# A nanobody against a bacterial esterase-like protein, mutation by mutation

We started with a nanobody of 118 residues, lying against a short strand and the neighboring loops of its target, a phospholipase/carboxylesterase/thioesterase domain-containing protein from unclassified Betaproteobacteria. Every structure and effect I describe was predicted by a structural model, and however plausible, none has been verified by experiment.

The target sequence: MLKFLEKKTAAEVDSSVIWMHGLGASGYDFLNIIDALKLSKKLKIRFIFPHAPEIPVTINNNLIMPAWYDISGAELTDKQDTTGIKESANLISELIHYEFKRGIPYSRIVLAGFSQGCAMALYTALKFSENIAGIIALSGYLPLDYEFKNKESVKNIDTPIFFGHGMYDKVVKQKWGEDSRNFLKEHGFNTIWRTYKMDHSISIEELNDVSTFLNKTLS

The starting nanobody: QVQLQESGGGLVQPGGSLRLSCIASGRLSGSDRLGWFRQVPGKERTFVSGISVGDERTYYVNSVKGRFTISRDRAKNTVYLQMNSLKPEDTAVYYCAAFDMRSEEFYWGQGTQVTVSS

In silico complex, binder last:
Amino acid sequence: MLKFLEKKTAAEVDSSVIWMHGLGASGYDFLNIIDALKLSKKLKIRFIFPHAPEIPVTINNNLIMPAWYDISGAELTDKQDTTGIKESANLISELIHYEFKRGIPYSRIVLAGFSQGCAMALYTALKFSENIAGIIALSGYLPLDYEFKNKESVKNIDTPIFFGHGMYDKVVKQKWGEDSRNFLKEHGFNTIWRTYKMDHSISIEELNDVSTFLNKTLS
Amino acid sequence: QVQLQESGGGLVQPGGSLRLSCIASGRLSGSDRLGWFRQVPGKERTFVSGISVGDERTYYVNSVKGRFTISRDRAKNTVYLQMNSLKPEDTAVYYCAAFDMRSEEFYWGQGTQVTVSS
């Protein structure tokens, strides 16, 4: 099972958010996000920040760093690391089941991610066999999207998905996130799309919208 | 921009030890990486070991795990590679490297030769 950090907003919790970090980061990088999320005091959430496995990243001269999957090219059309994406999705699914074993219904679990973590939140949730509460998809894209053309095979078809993206993002182009959202919308998924005047980052305005989403989905 | 200067290479018999040093000068952020790559003539540079500037987490390619140890002296802005149980296949030019996580740019030293031969 993945190593992770956790932080609760109350002594007793009734919901969970599993938040996946981006390439080269760790679970520590998002611990402060809770303080910037001005959540209702009525929300009793266990935040979980898993650490991605340490792997060589091909595009970076095989430098070993925390990563959910390998990146061999700078363009979305380059070959995706199918094996790495599926292995990491299984590891994240183990965390979802662990929260269930700890008393959190699947219907009160949100998957969230930024950048590479966004890709993992989307892929894992859309492959998952139980209904979850929501998906927060920040500055990323849906990998292996051809696997989702048949909506009859997706349990989480009605699960709300919040997409947020920077207009000036040079690392993950806004078009990549927008195409992923449009693909899902065309196939009947429940999507929300917002853009912000920022690069590859998370603004205060975006965090306010994430807070609104969490208040609605976990109330 | 980062400037790097390596030292400590040399000739050693199989099973022997060497310690490489790399003095880094210039600006580093906590998200940056310092580390070591190696190159055999006619082949590309390959990753050996790395250390994160901020949290000092260490990383190793499988072929050197348990034999090599990377460490850093923050006060001297120096990174070390302790190489134990050296094998002939460890023979290479060893380069100190800095990787800027934001720009995804590498900065390289001039290299130091390590030769493992009986």
């Amino acid at each position: 099972m993945l190593k992770f950090l956790e932080k609760k907003t109350a002594a007793e919790v009734d919901s969970s958010v599993i938040w996946m970090h981006g390439l080269g980061a760790s679970g520590y990088d998002f611990l402060n996000i809770i303080d910037a999320l001005k959540l209702s005091k009525k929300l009793k959430i266990r935040f979980i920040f898993p650490h991605a496995p340490e792997i060589p990243v091909t595009i970076n001269n095989n430098l070993i760093m925390p990563a959910w999957y390998d990146i061999s090219g700078a363009e979305l059309t380059d070959k995706q690391d199918t094996t790495g994406i599926k292995e990491s999705a299984n590891l994240i699914s183990e965390l979802i089941h662990y929260e269930f074993k700890r008393g959190i219904p699947y219907s009160r679990i949100v998957l969230a991610g930024f950048s590479q973590g966004c890709a993992m939140a989307l892929y894992t949730a859309l492959k998952f066999s139980e209904n979850i509460a929501g998906i927060i998809a920040l500055s990323g894209y849906l990998p292996l999207d051809y696997e989702f053309k048949n909506k009859e095979s997706v349990k989480n078809i009605d699960t709300p998905i919040f997409f947020g993206h920077g207009m000036y993002d040079k690392v993950v182009k806004q078009k990549w996130g927008e195409d992923s959202r449009n693909f899902l919308k065309e196939h009947g998924f429940n999507t929300i799309w917002r853009t912000y005047k920022m690069d590859h980052s998370i603004s205060i305005e975006e965090l306010n919208d994430v807070s609104t989403f969490l208040n609605k989905t976990l109330s | 921009q980062v400037q790097l200067q390596e030292s400590g290479g040399g000739l050693v018999q199989p099973g022997g030890s060497l310690r490489l040093s790399c003095i880094a000068s210039g600006r580093l952020s906590g998200s940056d990486r310092l580390g070591w790559f190696r190159q055999v003539p006619g082949k590309e540079r390959t990753f050996v070991s790395g250390i994160s500037v901020g949290d000092e987490r260490t990383y190793y390619v499988n072929s050197v795990k348990g034999r090599f140890t990377i460490s850093r002296d923050r006060a001297k802005n120096t990174v070390y590679l302790q190489m134990n149980s050296l094998k002939p296949e460890d023979t290479a030019v060893y380069y100190c490297a800095a990787f800027d996580m934001r720009s995804e740019e590498f900065y390289w030293g001039q290299g130091t030769q390590v030769t493992v031969s009986s």

Residues are numbered sequentially along each chain, without a special antibody scheme, and mutations always refer to the binder.

Most of the starting interface gathered around the target's N60 to P66, a loop running into a strand. From the binder's framework, F37 lay against the target's N61 and L63, and F47 against N62, L63 and I64. In CDR1, R33 touched the target's L63 and hydrogen-bonded to the backbone of G24. In CDR2, Y59 covered the target's E54, I64 and P66. CDR3 supplied the rest: F99 on the target's N60 and L63, M101 on M65, and F106 on N60 and N61.

Each trial was built on, and compared with, the best design up to that point, which I'll call the working design.

## 1. F99H

In silico, F99H lowered affinity for the target sharply. The CDR3 phenylalanine had rested on the target's N60 and L63, and with histidine there, the model could no longer place the binder reliably. Histidine is also a flat ring, but a smaller and more polar one, so I infer that it made a poor partner for the leucine. We kept the starting design.

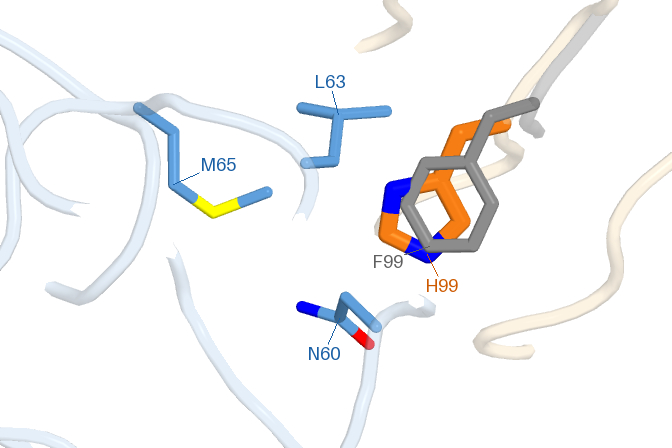
F99H beside the target's N60, L63 and M65, with the old side chain in gray, the new one in orange and target residues in blue. Throughout, dashed lines are the polar contacts of just the one model drawn; the text goes by what most predictions agree on, which may be fewer bonds.

## 2. R33I and E104Q

Provided R33I and E104Q were both present, the binder's hold was predicted to tighten. In CDR1, isoleucine gave up the arginine's hydrogen bond to the target's G24, but kept L63 and added M65. A branched hydrocarbon plausibly suited those greasy side chains better than a charge did.

In CDR3, E104 had made no lasting contact, while the neutral glutamine just grazed the target's L23, N60 and V171. The binder's M101 also settled against the target's G24. We can't divide the credit between the mutations, and both went into the working design.

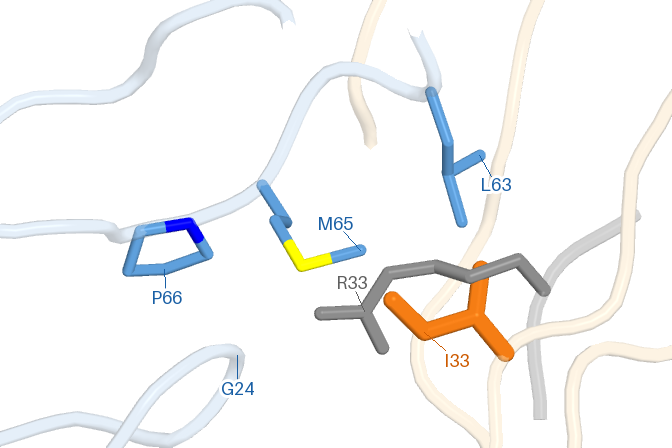
R33I with the target's G24, L63, M65 and P66.

## 3. R57Q and Y59F

Together, R57Q and Y59F were predicted to be unfavorable for binding. Both sat in CDR2. R57 had only brushed the target's S26 and E54, and glutamine formed a hydrogen bond to E54. Phenylalanine kept the tyrosine's contacts with the target's E54, I64 and P66, and added M65.

So the contacts alone don't explain the decline. Losing a positive charge and a hydroxyl near an acidic residue may have mattered, but that is a guess. Neither mutation was kept.

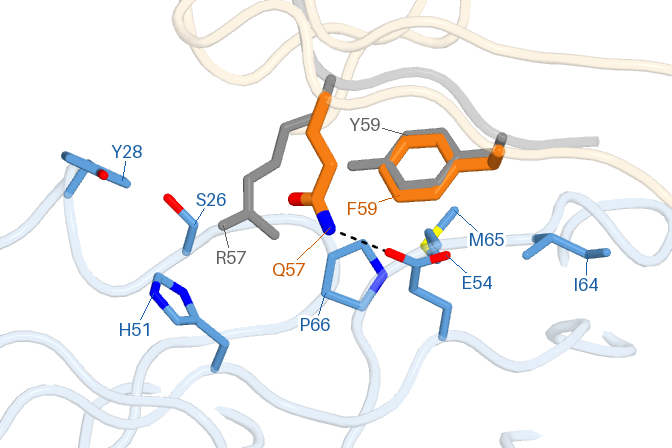
R57Q and Y59F with nearby target residues, including S26, E54, I64, M65 and P66.

## 4. Y59M

Y59M, by the model's estimate, made the nanobody bind worse. Methionine still lay against the target's E54 and I64 but no longer reached P66, and a new contact between the binder's Q104 and the target's V171 did not make up the difference. The flexible chain probably covered less surface than the ring while offering the glutamate nothing in return. Tyrosine stayed in the working design.

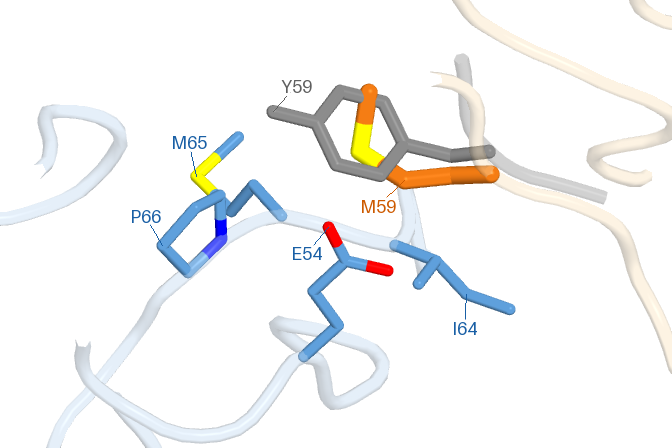
Y59M with the target's E54, I64, M65 and P66.

## 5. S52R and Y59R

In the computed complex, S52R with Y59R raised affinity. Like methionine, arginine at 59 kept the target's E54 and I64 and let go of P66, but it also formed a salt bridge with E54. Its long stem could lie on the isoleucine while its charged tip met the acid. At 52, also in CDR2, neither serine nor arginine held a stable contact.

The framework engaged more closely too. The backbones of the binder's R45 and F47 hydrogen-bonded to the target's N61, and the binder's T46 to N62. Meanwhile the binder's I33 left the target's M65, and F106 left N61. The salt bridge is a tempting explanation, but Y59R was not tested alone. We carried both arginines forward.

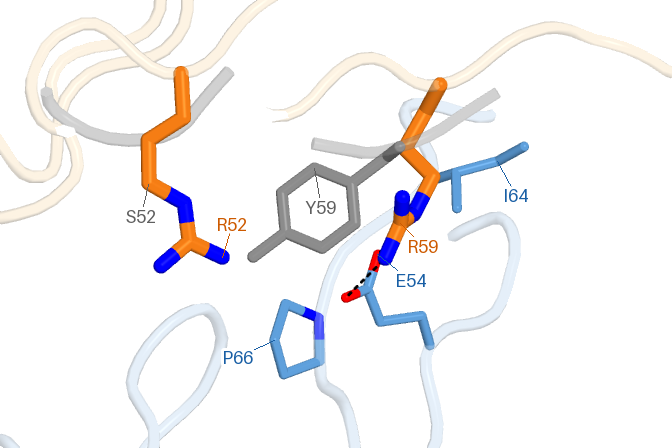
S52R and Y59R with the target's E54, I64 and P66.

## 6. F99Y and F106Y

With F99Y and F106Y present, the hold on the target was expected to loosen greatly. In the working design, F99 had covered the target's N60, L63 and M65, and F106 had touched N60. The variant had no dependable binding position. Each CDR3 ring gained only a hydroxyl, which suggests that at least one site lacked the room or the hydrogen-bonding partner for it. Both phenylalanines stayed.

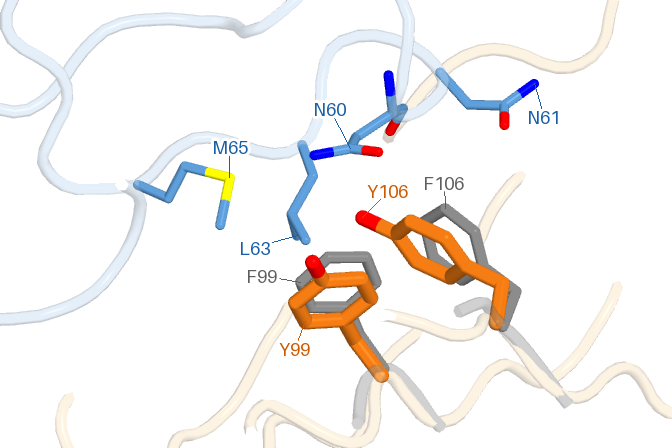
F99Y and F106Y, laid onto the earlier design's pose, with the target's N60, N61, L63 and M65.

## 7. R59W and F99L

The pairing of R59W and F99L was computed to be unfavorable for binding. Tryptophan spread over the target's E54, I64, M65 and P66, trading the salt bridge with E54 for a hydrogen bond. Leucine at 99 held the target's N60 and L63 but lost M65.

Elsewhere, the binder's R52 gained a hydrogen bond to the target's G24 backbone and a salt bridge with D29, and the binder's M101 reached the target's L23. However, the framework's hydrogen bonds to the target's N61 and N62 disappeared. My reading is that the new contacts were worth less than those they replaced. The working design was unchanged.

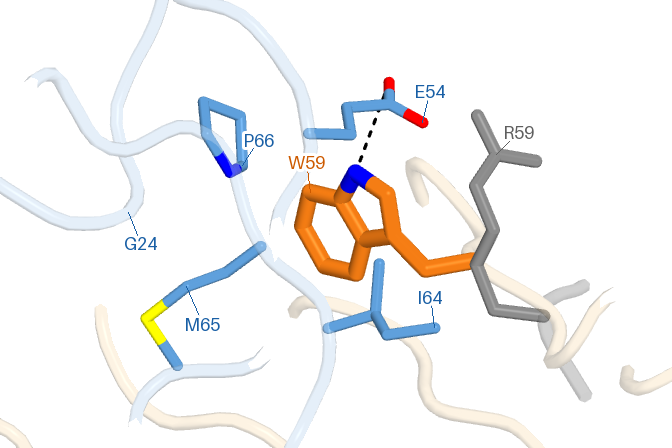
R59W with the target's G24, E54, I64, M65 and P66.

## 8. F99L and M101L

F99L and M101L made the binder bind far worse, according to the prediction. The original pair had spanned the target's G24, N60, L63 and M65, and with two leucines no convincing complex emerged. Both replacements were hydrophobic, so shape probably mattered as well as greasiness. Leucine at 99 had allowed a defined complex in the previous trial, but in different company, so we can't blame either mutation alone. We kept neither.

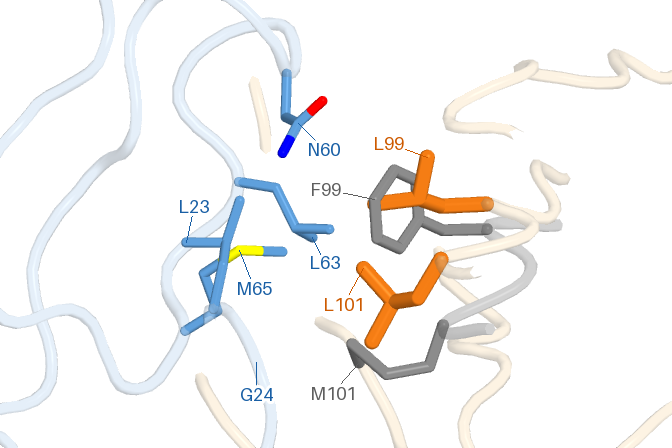
F99L and M101L with the target's L23, G24, N60, L63 and M65.

## 9. R57K and F99V

In silico, R57K with F99V cut affinity steeply. By this point the binder's R57 had a salt bridge with the target's E54, and lysine preserved it. Valine at 99, though, reached only the target's L63, abandoning N60 and M65. The binder's M101 also came off the target's G24, while Q104 gained a hydrogen bond to N60.

Since the lysine did the arginine's job, the small valine is the likelier cause, although it wasn't isolated. Both mutations were dropped.

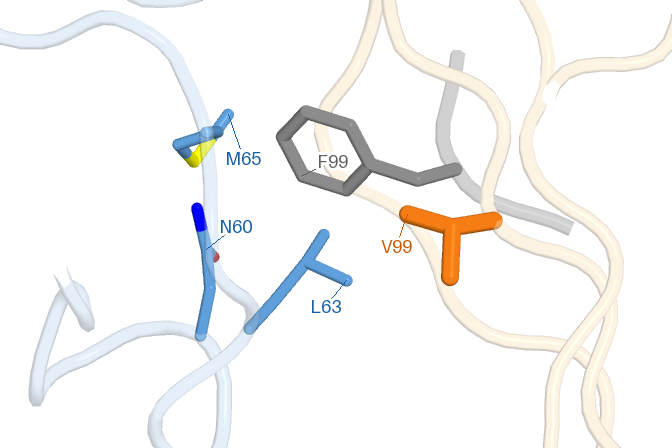
F99V with the target's N60, L63 and M65.

## 10. R59N and M101D

Once R59N and M101D were in place, the modelled hold loosened drastically. The binder's R59 had bridged to the target's E54 and lain on I64, and M101 had rested on G24 and M65. The model found no trustworthy arrangement for the variant. Asparagine cannot form a salt bridge, and aspartate would bring a charge to a largely nonpolar spot, so either could have done the damage. The working design stood.

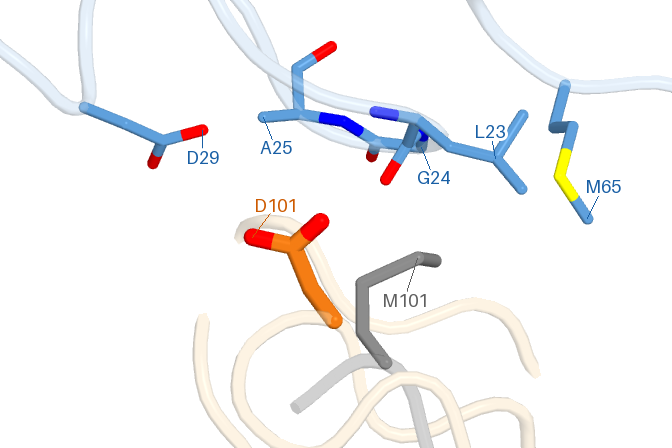
M101D with the target's L23, G24, A25, D29 and M65.

## 11. F99R and S103G

F99R with S103G was predicted to be strongly unfavorable for binding. The placement of the binder became uncertain, so we have only the old contacts to reason from. Arginine would put a charge where phenylalanine had met the target's N60, L63 and M65. S103 had merely skimmed the target's V171, although glycine could have made CDR3 floppier. I suspect the arginine more, given the other results at 99. Neither was retained.

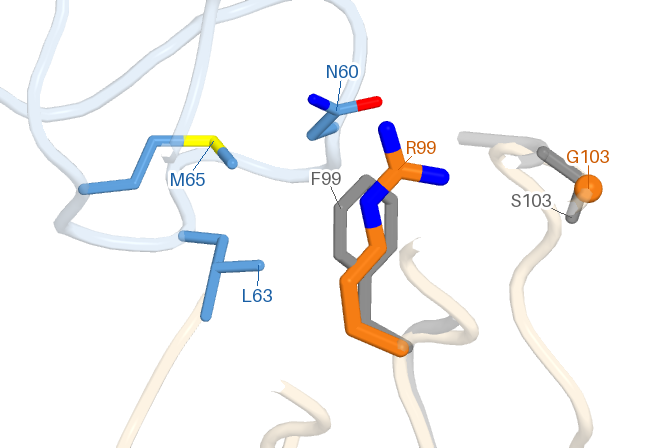
F99R and S103G, laid onto the earlier design's pose, with the target's N60, L63 and M65.

## 12. M101I

M101I made the nanobody a better binder in the model. The isoleucine itself touched less than methionine had, keeping the target's G24 and releasing M65. The gains came around it. The binder's I33 returned to the target's M65, R52 hydrogen-bonded to the backbone of G24, and Q104 to the backbone of L23.

Because this was a single mutation, it earns the credit. Perhaps the shorter, stiffer side chain steadied CDR3 and let its neighbors settle against the target. M101I joined the working design.

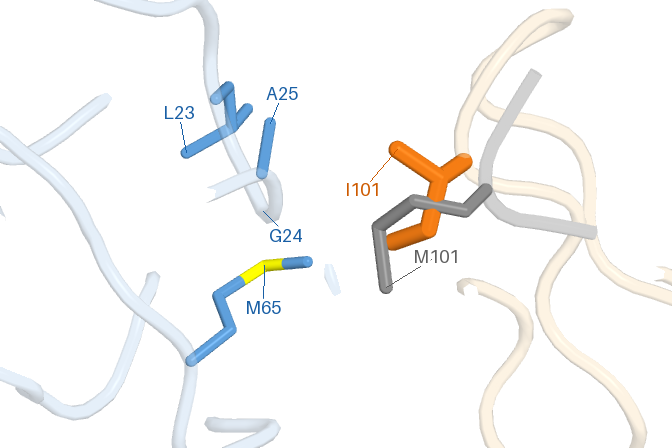
M101I with the target's L23, G24, A25 and M65.

## 13. I101Q and Q104T

Computationally, I101Q with Q104T lowered affinity a great deal. I101 had sat on the target's G24, while Q104 had lain against L23 and V171 and hydrogen-bonded to the L23 backbone. The variant could not be positioned with any certainty. Glutamine may have been too polar at 101, or threonine too short to reach from 104. We left both out.

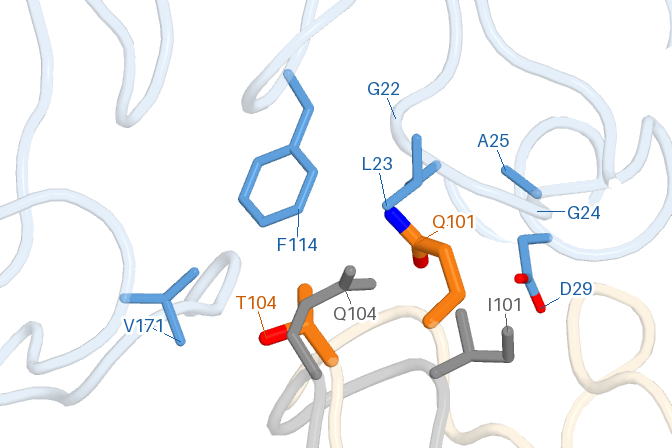
I101Q and Q104T with nearby target residues, including L23, G24, A25 and V171.

## 14. R59Y and F99H

Provided R59Y and F99H were present, the binder's grip was predicted to slacken severely, and no reliable complex formed in the model. Restoring tyrosine removed the charge that had paired with the target's E54, while histidine replaced the ring covering N60, L63 and M65. Tyrosine had been tolerated earlier, whereas F99H alone had upset the starting design, so histidine was probably the main cause. Nothing was carried forward.

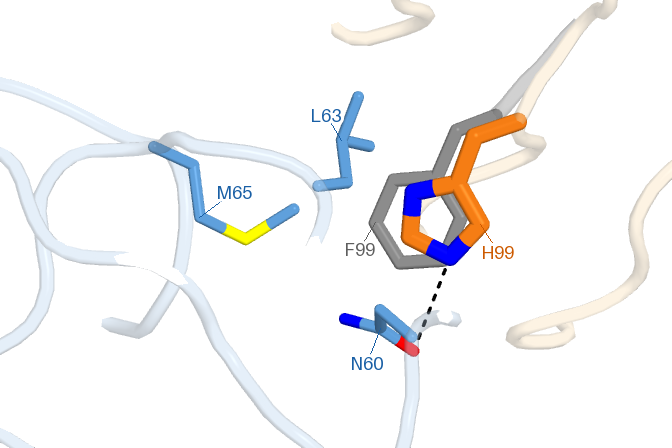
F99H with the target's N60, L63 and M65.

## 15. I101Y and F106Y

I101Y with F106Y was computed to be highly unfavorable for binding. I101 had fitted against the target's G24, and F106 against N60 and L63. With two tyrosines, the model settled on no credible binding mode. A large ring may have crowded the G24 loop, or a hydroxyl may have been unwelcome at 106. F106Y had also featured in trial 6, but it was never tested alone. Both mutations were discarded.

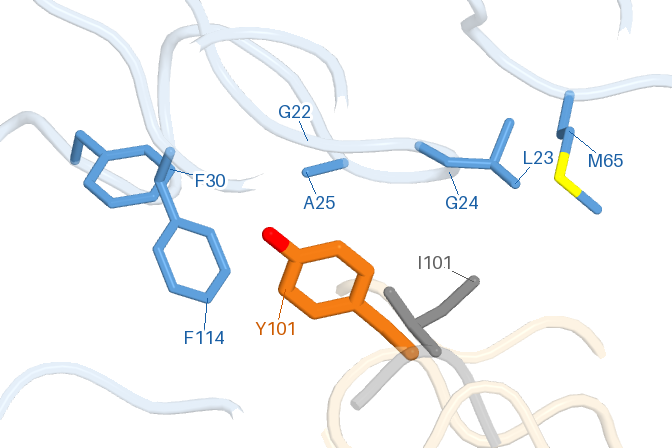
I101Y with nearby target residues, including L23, G24, A25 and M65.

## What this target wants from a binder

The best design overall came from trial 12 and carried R33I, S52R, Y59R, M101I and E104Q. It was predicted to bind far better than the start, and the model was confident about its interface.

The final nanobody: QVQLQESGGGLVQPGGSLRLSCIASGRLSGSDILGWFRQVPGKERTFVSGIRVGDERTRYVNSVKGRFTISRDRAKNTVYLQMNSLKPEDTAVYYCAAFDIRSQEFYWGQGTQVTVSS

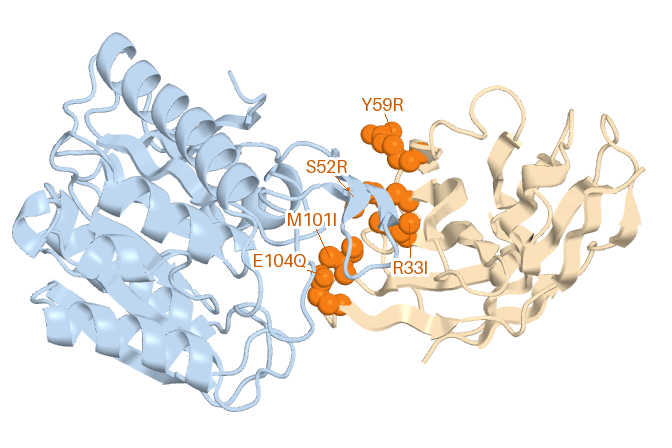
The whole final complex, with the target in pale blue, the binder in pale orange and the side chains that differ from the start as orange spheres.

The predictions favored, first, a nonpolar cover for the target's L63 and its neighbors, supplied by the binder's I33, F37, F47, F99 and F106. F99 had the most support, since every variant that replaced it fared worse, although only histidine was tested alone. Along the edge of that patch, the binder's R45, T46 and F47 hydrogen-bonded to the target's N61 and N62, and W108 rested on N61.

Second, they favored positive charge facing the target's acids. The binder's R57 and R59 paired with the target's E54, and the binder's R102, which no trial changed, paired with D199.

Third, at the target's L23 and G24 loop, they favored a compact isoleucine at binder position 101, with the long polar side chains of R52 and Q104 reaching the target's backbone.

The predictions argued against smaller, polar or charged residues at binder position 99, and against methionine at 59. More tentatively, because these came only in pairs, they disfavored tyrosine at 106 and leucine, aspartate, glutamine or tyrosine at 101. Nor did they reward contact for its own sake: designs in which position 59 touched more of the target still fell behind, while isoleucine at 101 touched less and came out ahead.